Variants of a minibinder against Paenibacillus Immunity protein 26

The target is Immunity protein 26 from Paenibacillus: MNVFSIDMQTSKYVNVGHPVITIDGIPFDLYLHNLYPDNLYLGLIPTIIDWIGLKEEAEFVLRRFISEEEIVILPILMCPDDCDLTCTLIVAEVLKSDDQVIWRRIGVDSSNLGIPYNYELVGKEVTWLDLVPEMKFSNDKYIENLKTIYKPIE

The starting binder is: SILAKIAEARALARRGELPFPYGGFWAVMDEEEIFAYRAEVARRVNEGNERAFRREAYRAFEQDPERYFDFLEENFRR

Modelled complex:
Amino acid sequence: MNVFSIDMQTSKYVNVGHPVITIDGIPFDLYLHNLYPDNLYLGLIPTIIDWIGLKEEAEFVLRRFISEEEIVILPILMCPDDCDLTCTLIVAEVLKSDDQVIWRRIGVDSSNLGIPYNYELVGKEVTWLDLVPEMKFSNDKYIENLKTIYKPIE
Amino acid sequence: SILAKIAEARALARRGELPFPYGGFWAVMDEEEIFAYRAEVARRVNEGNERAFRREAYRAFEQDPERYFDFLEENFRR
């Protein structure tokens, strides 16, 4: 069982405190950077609802987080410079079961969203990061911890 | 104009006043302006390769903030 936590930290490109996804004591952008050092993952930030610039995109991310579907492709990290879904977007394939949540795969969304953008296509084509193992979290704490990132839109 | 917004954001960045997570020059744009900027990026890149353009902008930003603004200005001067 992996230990999921949210810590308030600064990051490489963001000089104000913000939620950081930390798995087994390691900030997730750093974890990905250590596995793929040439891919510009260090400094990616969580898809913090309040920081996404376009309301439509924030609403979409929240819909994926609260989805009742058994398997959901959830945005988890974004570029800090534009805070939107059309730059580097890291996604997790999330499987919910009775007593745990499983991040089955982690990848970079490579979907063509079209013009005008169809955000429901996020997750249709993903470059899965094979070096990242499956991770399993306690269901009870997963949702509560992630509410600091996926806050309801007021 | 987009060039004027880039210049405004650069000035804020040099004073240490550019807030993140609002990104580079997003801090000086409202939602309608952000949408117009993204539409213009899509128009300029070959065949809707907007993700490649944004990844290159992020690569410039990673080097330093001045390279980020230089990259944006070059792309919008055409």

Every structure and binding outcome here is a computed prediction, with nothing measured at the bench.

Q: Trial 1 makes two swaps in the starting binder, F25→V in a loop and F35→R in helix 2. How does it fare?

A: The modelled interface improves, and this variant becomes the baseline. The starting binder cannot be placed reliably on the target, so there are no old contacts to compare. R35 forms a salt bridge with target E56, while V25 only grazes target D82. Pairing opposite charges plausibly helps, but neither swap is tested alone.

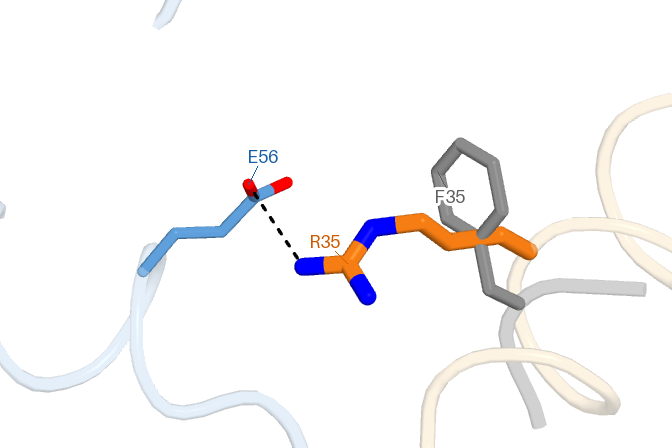
F35→R beside target E56, with the old side chain in gray, the new one in orange and the target in blue. Here and below, any dashes link polar atoms that lie close in one sampled model; the text counts only contacts that most of the models share.

Q: What does Y58→A, in binder helix 3, do in trial 2?

A: Predicted affinity is lower. Y58 rests against target C79, P80, D81 and C87, whereas alanine hardly reaches even C87. A methyl group is probably too small to cover this patch.

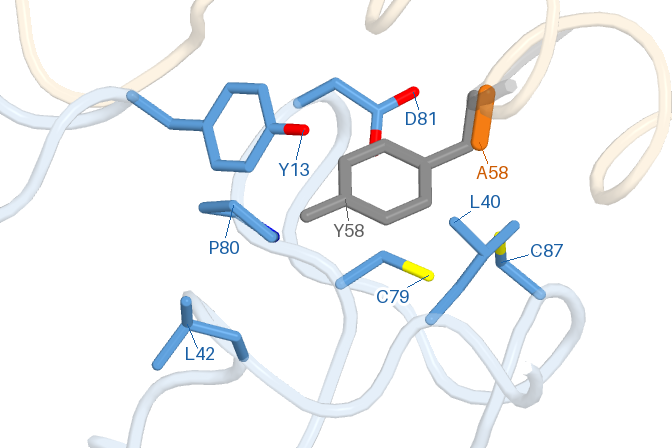
Y58→A near target C79, P80, D81 and C87.

Q: Trial 3 puts Y58→N at the same binder position. What follows?

A: The calculation disfavors it. Of the tyrosine's target partners, asparagine keeps only C87, and binder G24 loses its backbone hydrogen bond with target D81. A short amide seems a poor substitute for a broad ring.

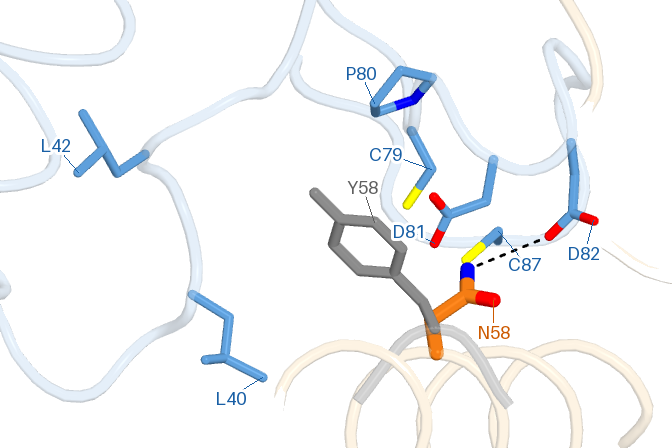
Y58→N near target C79, P80, D81 and C87.

Q: Trial 4 changes two binder loop positions, G24→K and G48→S. How does it compare?

A: The modelled interface deteriorates sharply, and the binder's placement becomes uncertain. In the baseline, G24 bonds to the backbone of target D81, while G48 has no consistent partner. Glycine permits backbone shapes that other residues resist, which may matter here, but there are no dependable new contacts to check.

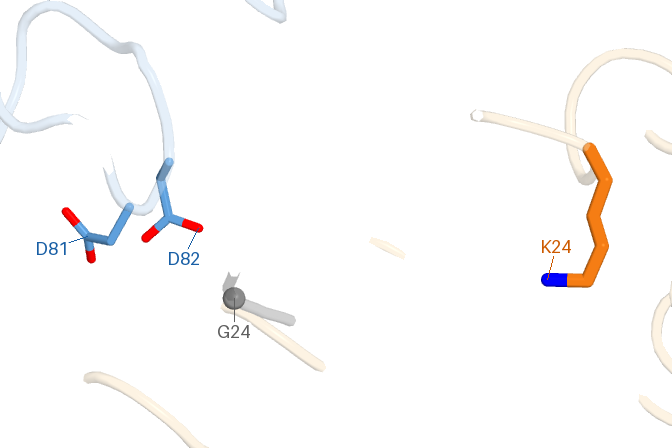
G24→K near target D81 and D82, with the variant laid onto the earlier design's pose.

Q: Trial 5 combines W26→Y in the binder's loop with R55→Q in helix 3. What is the result?

A: Predicted affinity is much higher, and both swaps join the baseline. Y26 keeps the tryptophan's packing against target D82 and D84, adding a backbone hydrogen bond to D82 and a hydrogen bond to D84. Where R55 only brushes target C87 and T88, Q55 settles against C87 and hydrogen-bonds to T88. Binder E62 also gains contact with target L40. Better-placed polar groups may explain the gain, though the credit cannot be divided.

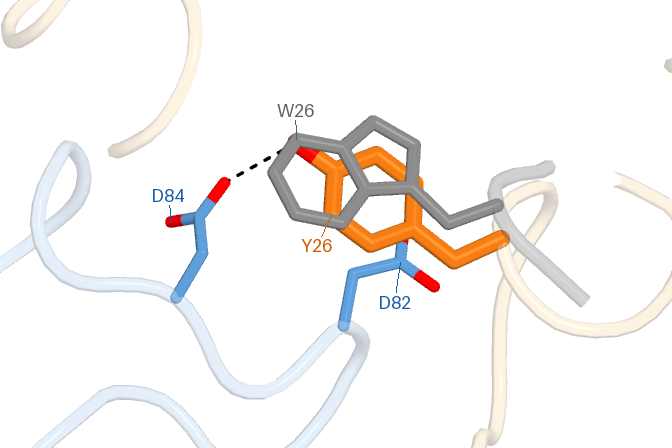
W26→Y beside target D82 and D84.

Q: How does the binder respond in trial 6 to Y22→R in the loop and R59→Y in helix 3?

A: The pair is disfavored by the calculation. Y22 hydrogen-bonds to the backbone of target W51 and lies against target D82 and C83; arginine retains only C83. Binder position 59 touches target L40 either way. The visible losses are at 22, but that does not establish the cause.

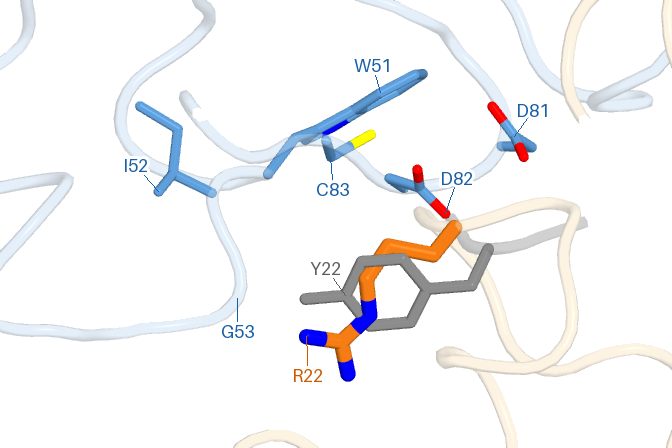
Y22→R near target W51, D82 and C83.

Q: Trial 7 pairs V25→R in the binder's loop with Y58→H in helix 3. What happens?

A: Predicted affinity is far lower. R25 trades valine's backbone hydrogen bond to target D82 for a salt bridge. Y58 now spans target L40, L44, C79, P80 and C87, of which histidine keeps just L40. Binder P21 and Y22 also lose contacts with target W51. The new charge pair apparently cannot offset these losses.

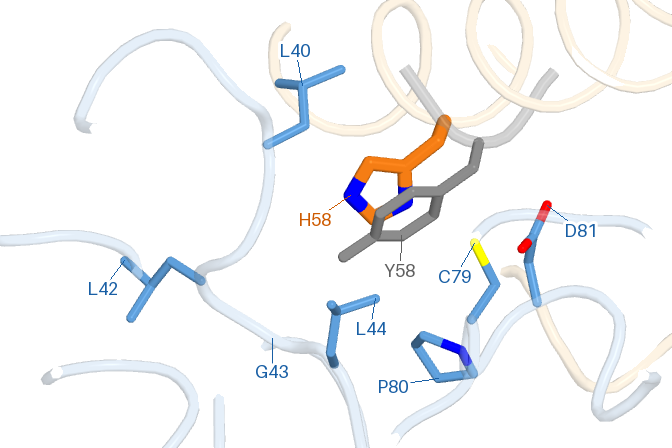
Y58→H near target L40, L44, C79 and P80.

Q: In trial 8, binder helix 3 takes R51→K and Y58→R. Which way does the prediction go?

A: The modelled interface deteriorates. R51 forms a salt bridge with target D109, touches target T86 and bonds to the target backbone at L85 and D109. Lysine, lacking arginine's branched set of donors, bonds only to the backbone of target C87. R58 contacts target L40 but leaves the rest of the tyrosine's largely nonpolar patch. Either change could be costly.

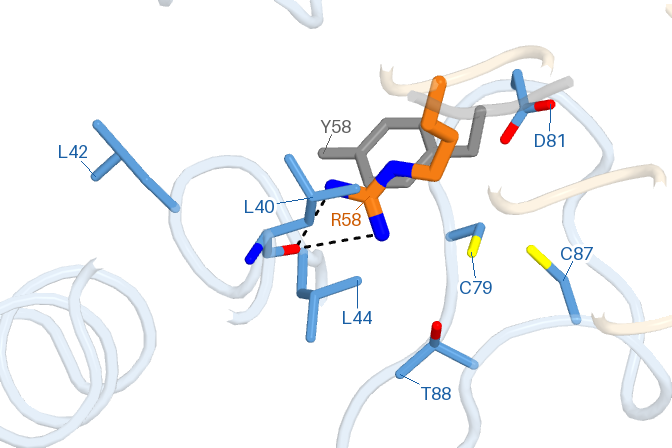
Y58→R near target L40, L44, C79 and C87.

Q: Trial 9 makes Y26→W in the binder's loop and R54→K in helix 3. How does it rank?

A: The calculation disfavors this variant. Tryptophan still lies against target D82 and D84 and reaches target G53, but the tyrosine's hydrogen bonds are gone. K54 bridges target D82 and D84 in place of D81 and D84, and lacks arginine's hydrogen bond to target T86. Binder G23 also loses its backbone bond with target D81. A thinner hydrogen-bond network is a likely reason.

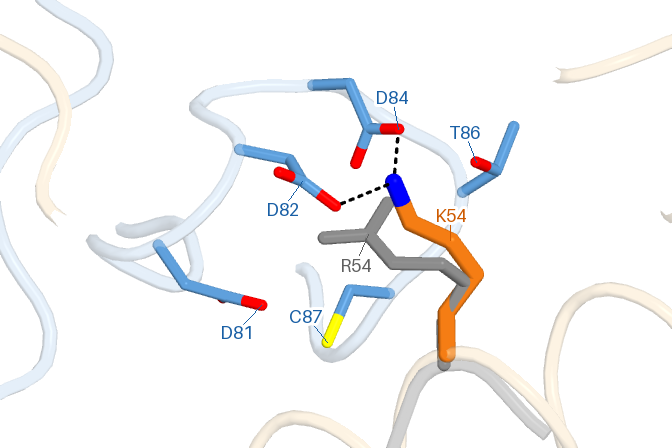
R54→K among target D81, D82, D84 and T86.

Q: What comes of trial 10, with P21→L in the binder's loop and Q55→S in helix 3?

A: The modelled interface deteriorates greatly. Leucine meets target W51 as proline does, but the short serine gives up glutamine's contacts with target C87 and T88. Binder F61 also leaves target Y13. Lost reach at 55 and lost proline rigidity are both possible causes.

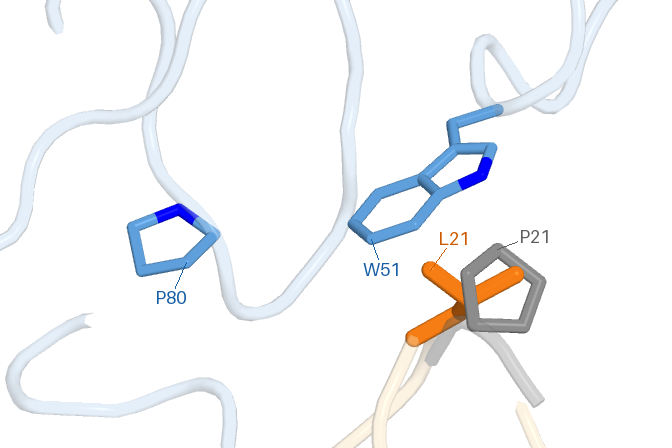
P21→L beside target W51 and P80.

Q: Trial 11 joins the binder loop swap Y22→R to E50→A in helix 3. What is the effect?

A: Predicted affinity is about unchanged, and the baseline stays. R22 keeps only target D82, and A50 merely skims target I115 and Y117, losing glutamate's hydrogen bond to Y117. Binder R51 loses some contact with target D109, while binder E47 gains packing against target G114 and I115, perhaps in compensation. The contacts do not fully explain the tie, but Y22→R is tolerated in this pairing.

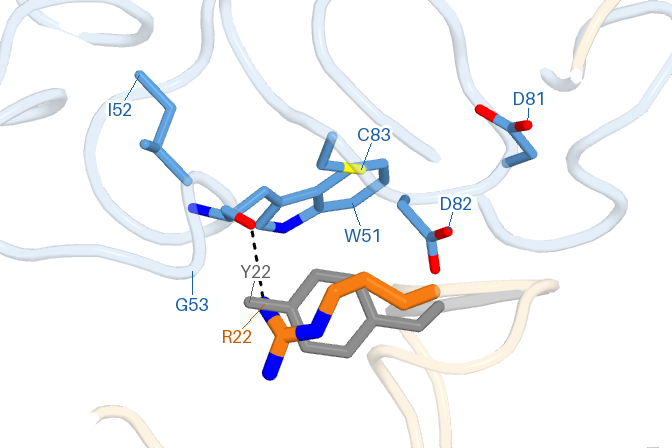
Y22→R near target W51, G53, D82 and C83.

Q: Trial 12 makes the single binder loop swap G24→N. How does it do?

A: It is disfavored by the calculation. Asparagine touches target D81 and bonds to its backbone, but this replaces glycine's backbone-to-backbone bond, and binder Y58 slips off target L44. A side chain here probably hinders the close approach of the two main chains.

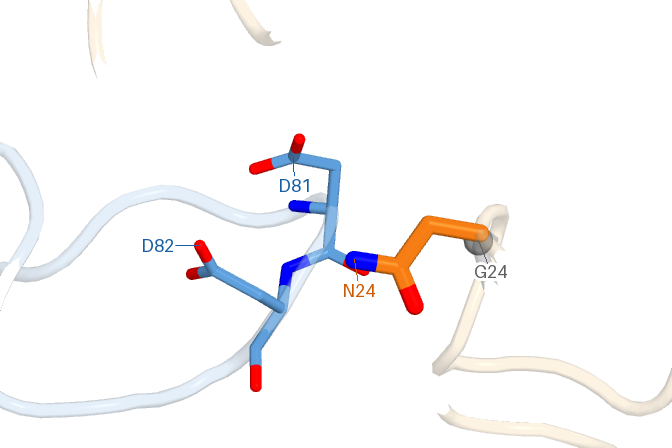
G24→N beside target D81 and D82.

Q: In trial 13, the binder carries Y26→R in the loop and R54→L in helix 3. What results?

A: Predicted affinity drops. R26 bonds to the target backbone at D82 and C83 but lets go of target D84. Leucine keeps the packing against target T86 and C87, yet cannot make arginine's salt bridges with target D81 and D84 or its hydrogen bond to T86. The target's acidic loop appears less well partnered.

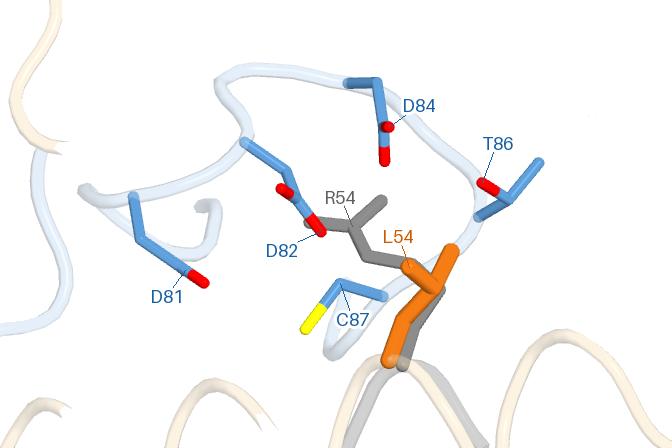
R54→L among target D81, D84, T86 and C87.

Q: Trial 14 alters binder helix 2 with I34→L and R35→E. What does the calculation say?

A: It disfavors the pair. L34 preserves isoleucine's contact with target L54 and adds target G53. E35 loses arginine's salt bridge with target E56 and most of its contact with target L54. Charge reversal near an acidic residue is the likelier cause, though it is not isolated.

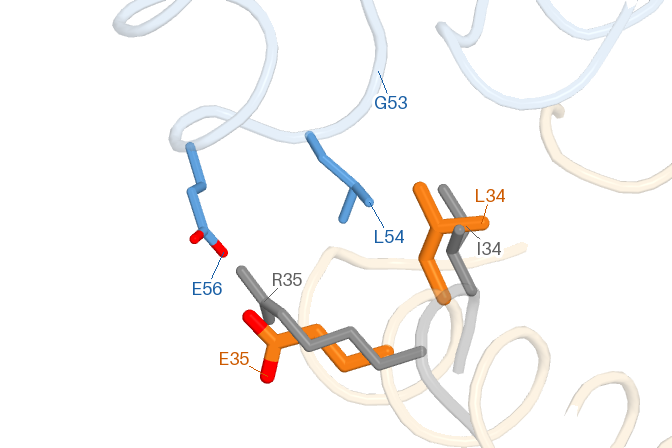
I34→L and R35→E near target G53, L54 and E56.

Q: Trial 15 puts F20→W and G24→K into the binder's loop. How do they fare?

A: The modelled interface deteriorates severely. W20 extends phenylalanine's contacts with target V16 and W51 to target Y13, V14 and P80. However, K24 loses the backbone bond with target D81, and binder R51 and Y58 each shed contacts. Together with trial 12, this suggests that extra packing cannot repay the loss of glycine.

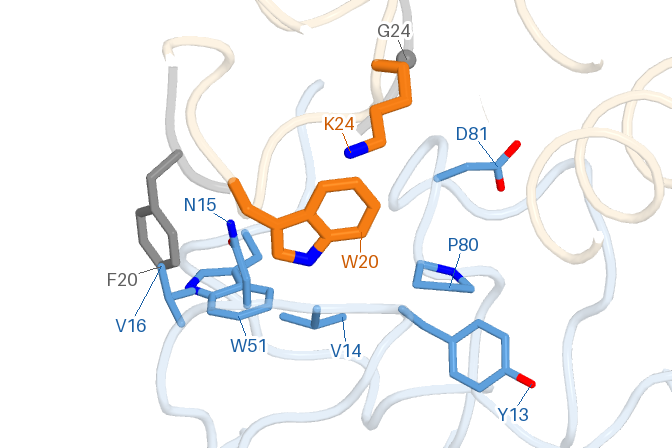
F20→W and G24→K near target Y13, V16, W51, P80 and D81.

Q: What does the binder loop swap P21→L do by itself in trial 16?

A: Predicted affinity is much lower. Proline rests against target W51, while leucine here finds no lasting partner. Binder Y22 loses its bond to the target W51 backbone, and binder R51 loses contacts with target L85 and D109. Since trial 10 also suffers with leucine still touching the target, proline may matter chiefly for shaping the loop.

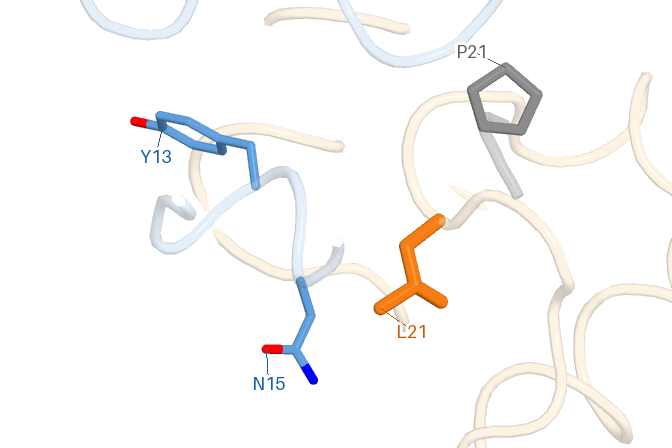
P21→L near target Y13 and N15, with the old binder laid onto the new pose.

Q: Trial 17 makes E62→V in binder helix 3. What is the outcome?

A: The calculation favors it, and V62 enters the baseline. Glutamate forms a salt bridge with target K12 and touches target Y13 and L40; valine keeps only Y13. Elsewhere, binder R38 gains contact with target D84, binder E31 leaves target L54, and binder Q55 loses its bond to target T88. A compact nonpolar group may suit the Y13 ring, but the contacts alone do not explain the gain.

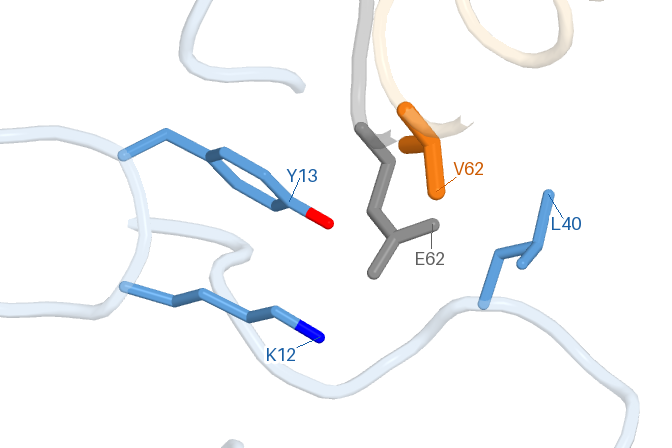
E62→V near target K12, Y13 and L40.

Q: Trial 18 combines P21→L in the binder's loop with Y58→M in helix 3. How does it compare?

A: It is strongly disfavored by the calculation. Leucine loses target W51 and only brushes target P80. Methionine keeps target P80 and D81 and adds Y13, but gives up L44, C79 and C87. Trial 16 suggests that the proline swap could account for much of the fall, so methionine's own effect is unclear.

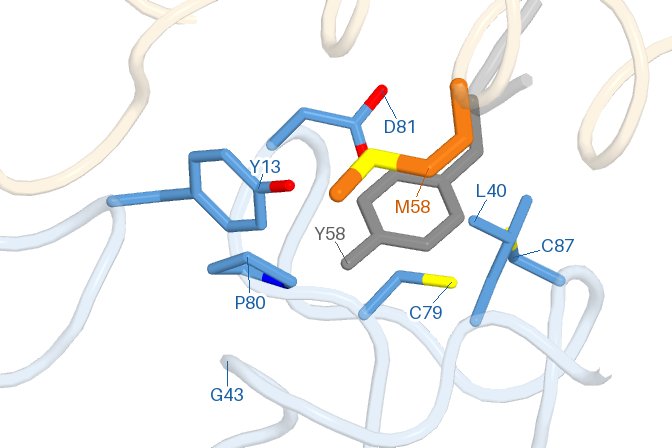
Y58→M near target Y13, C79, P80, D81 and C87.

The best-ranked design carries F25→V, W26→Y, F35→R, R55→Q and E62→V, with a confidently modelled interface and far higher predicted affinity than the start. Its sequence is: SILAKIAEARALARRGELPFPYGGVYAVMDEEEIRAYRAEVARRVNEGNERAFRQEAYRAFVQDPERYFDFLEENFRR

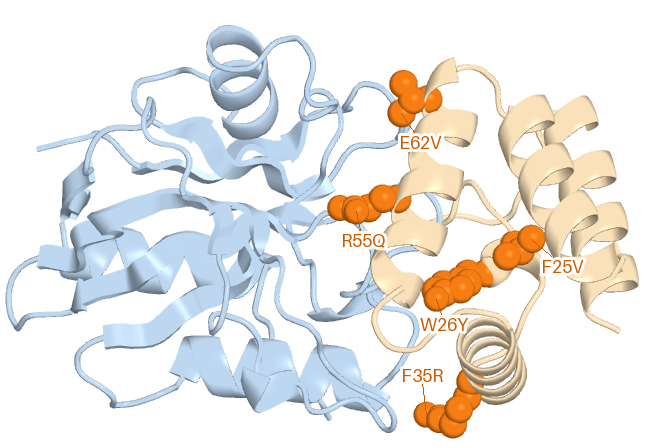
The whole final complex, with the target in pale blue, the binder in pale orange and side chains that differ from the start as orange spheres.

The predictions favor a binder loop that follows the target's acidic loop closely. Binder G23 and G24 bond to the backbone of target D81, the backbones of binder V25 and Y26 bond to target D82, and Y26 also bonds to target D84. Alongside, binder F20, P21 and Y22 set their rings against target W51. Single swaps support keeping proline at 21 and glycine at 24.

In binder helix 3, the predictions favor a large aromatic side chain at 58, covering target L44, C79, P80 and C87, and valine over glutamate at 62. Paired swaps point less firmly to glutamine at 55 and to arginines at 35, 51 and 54, facing target E56, D109 and D84 respectively. The calculation argues against shrinking binder Y58, adding a side chain at 24 or putting leucine at 21, and probably against removing positive charge opposite the target's acidic residues.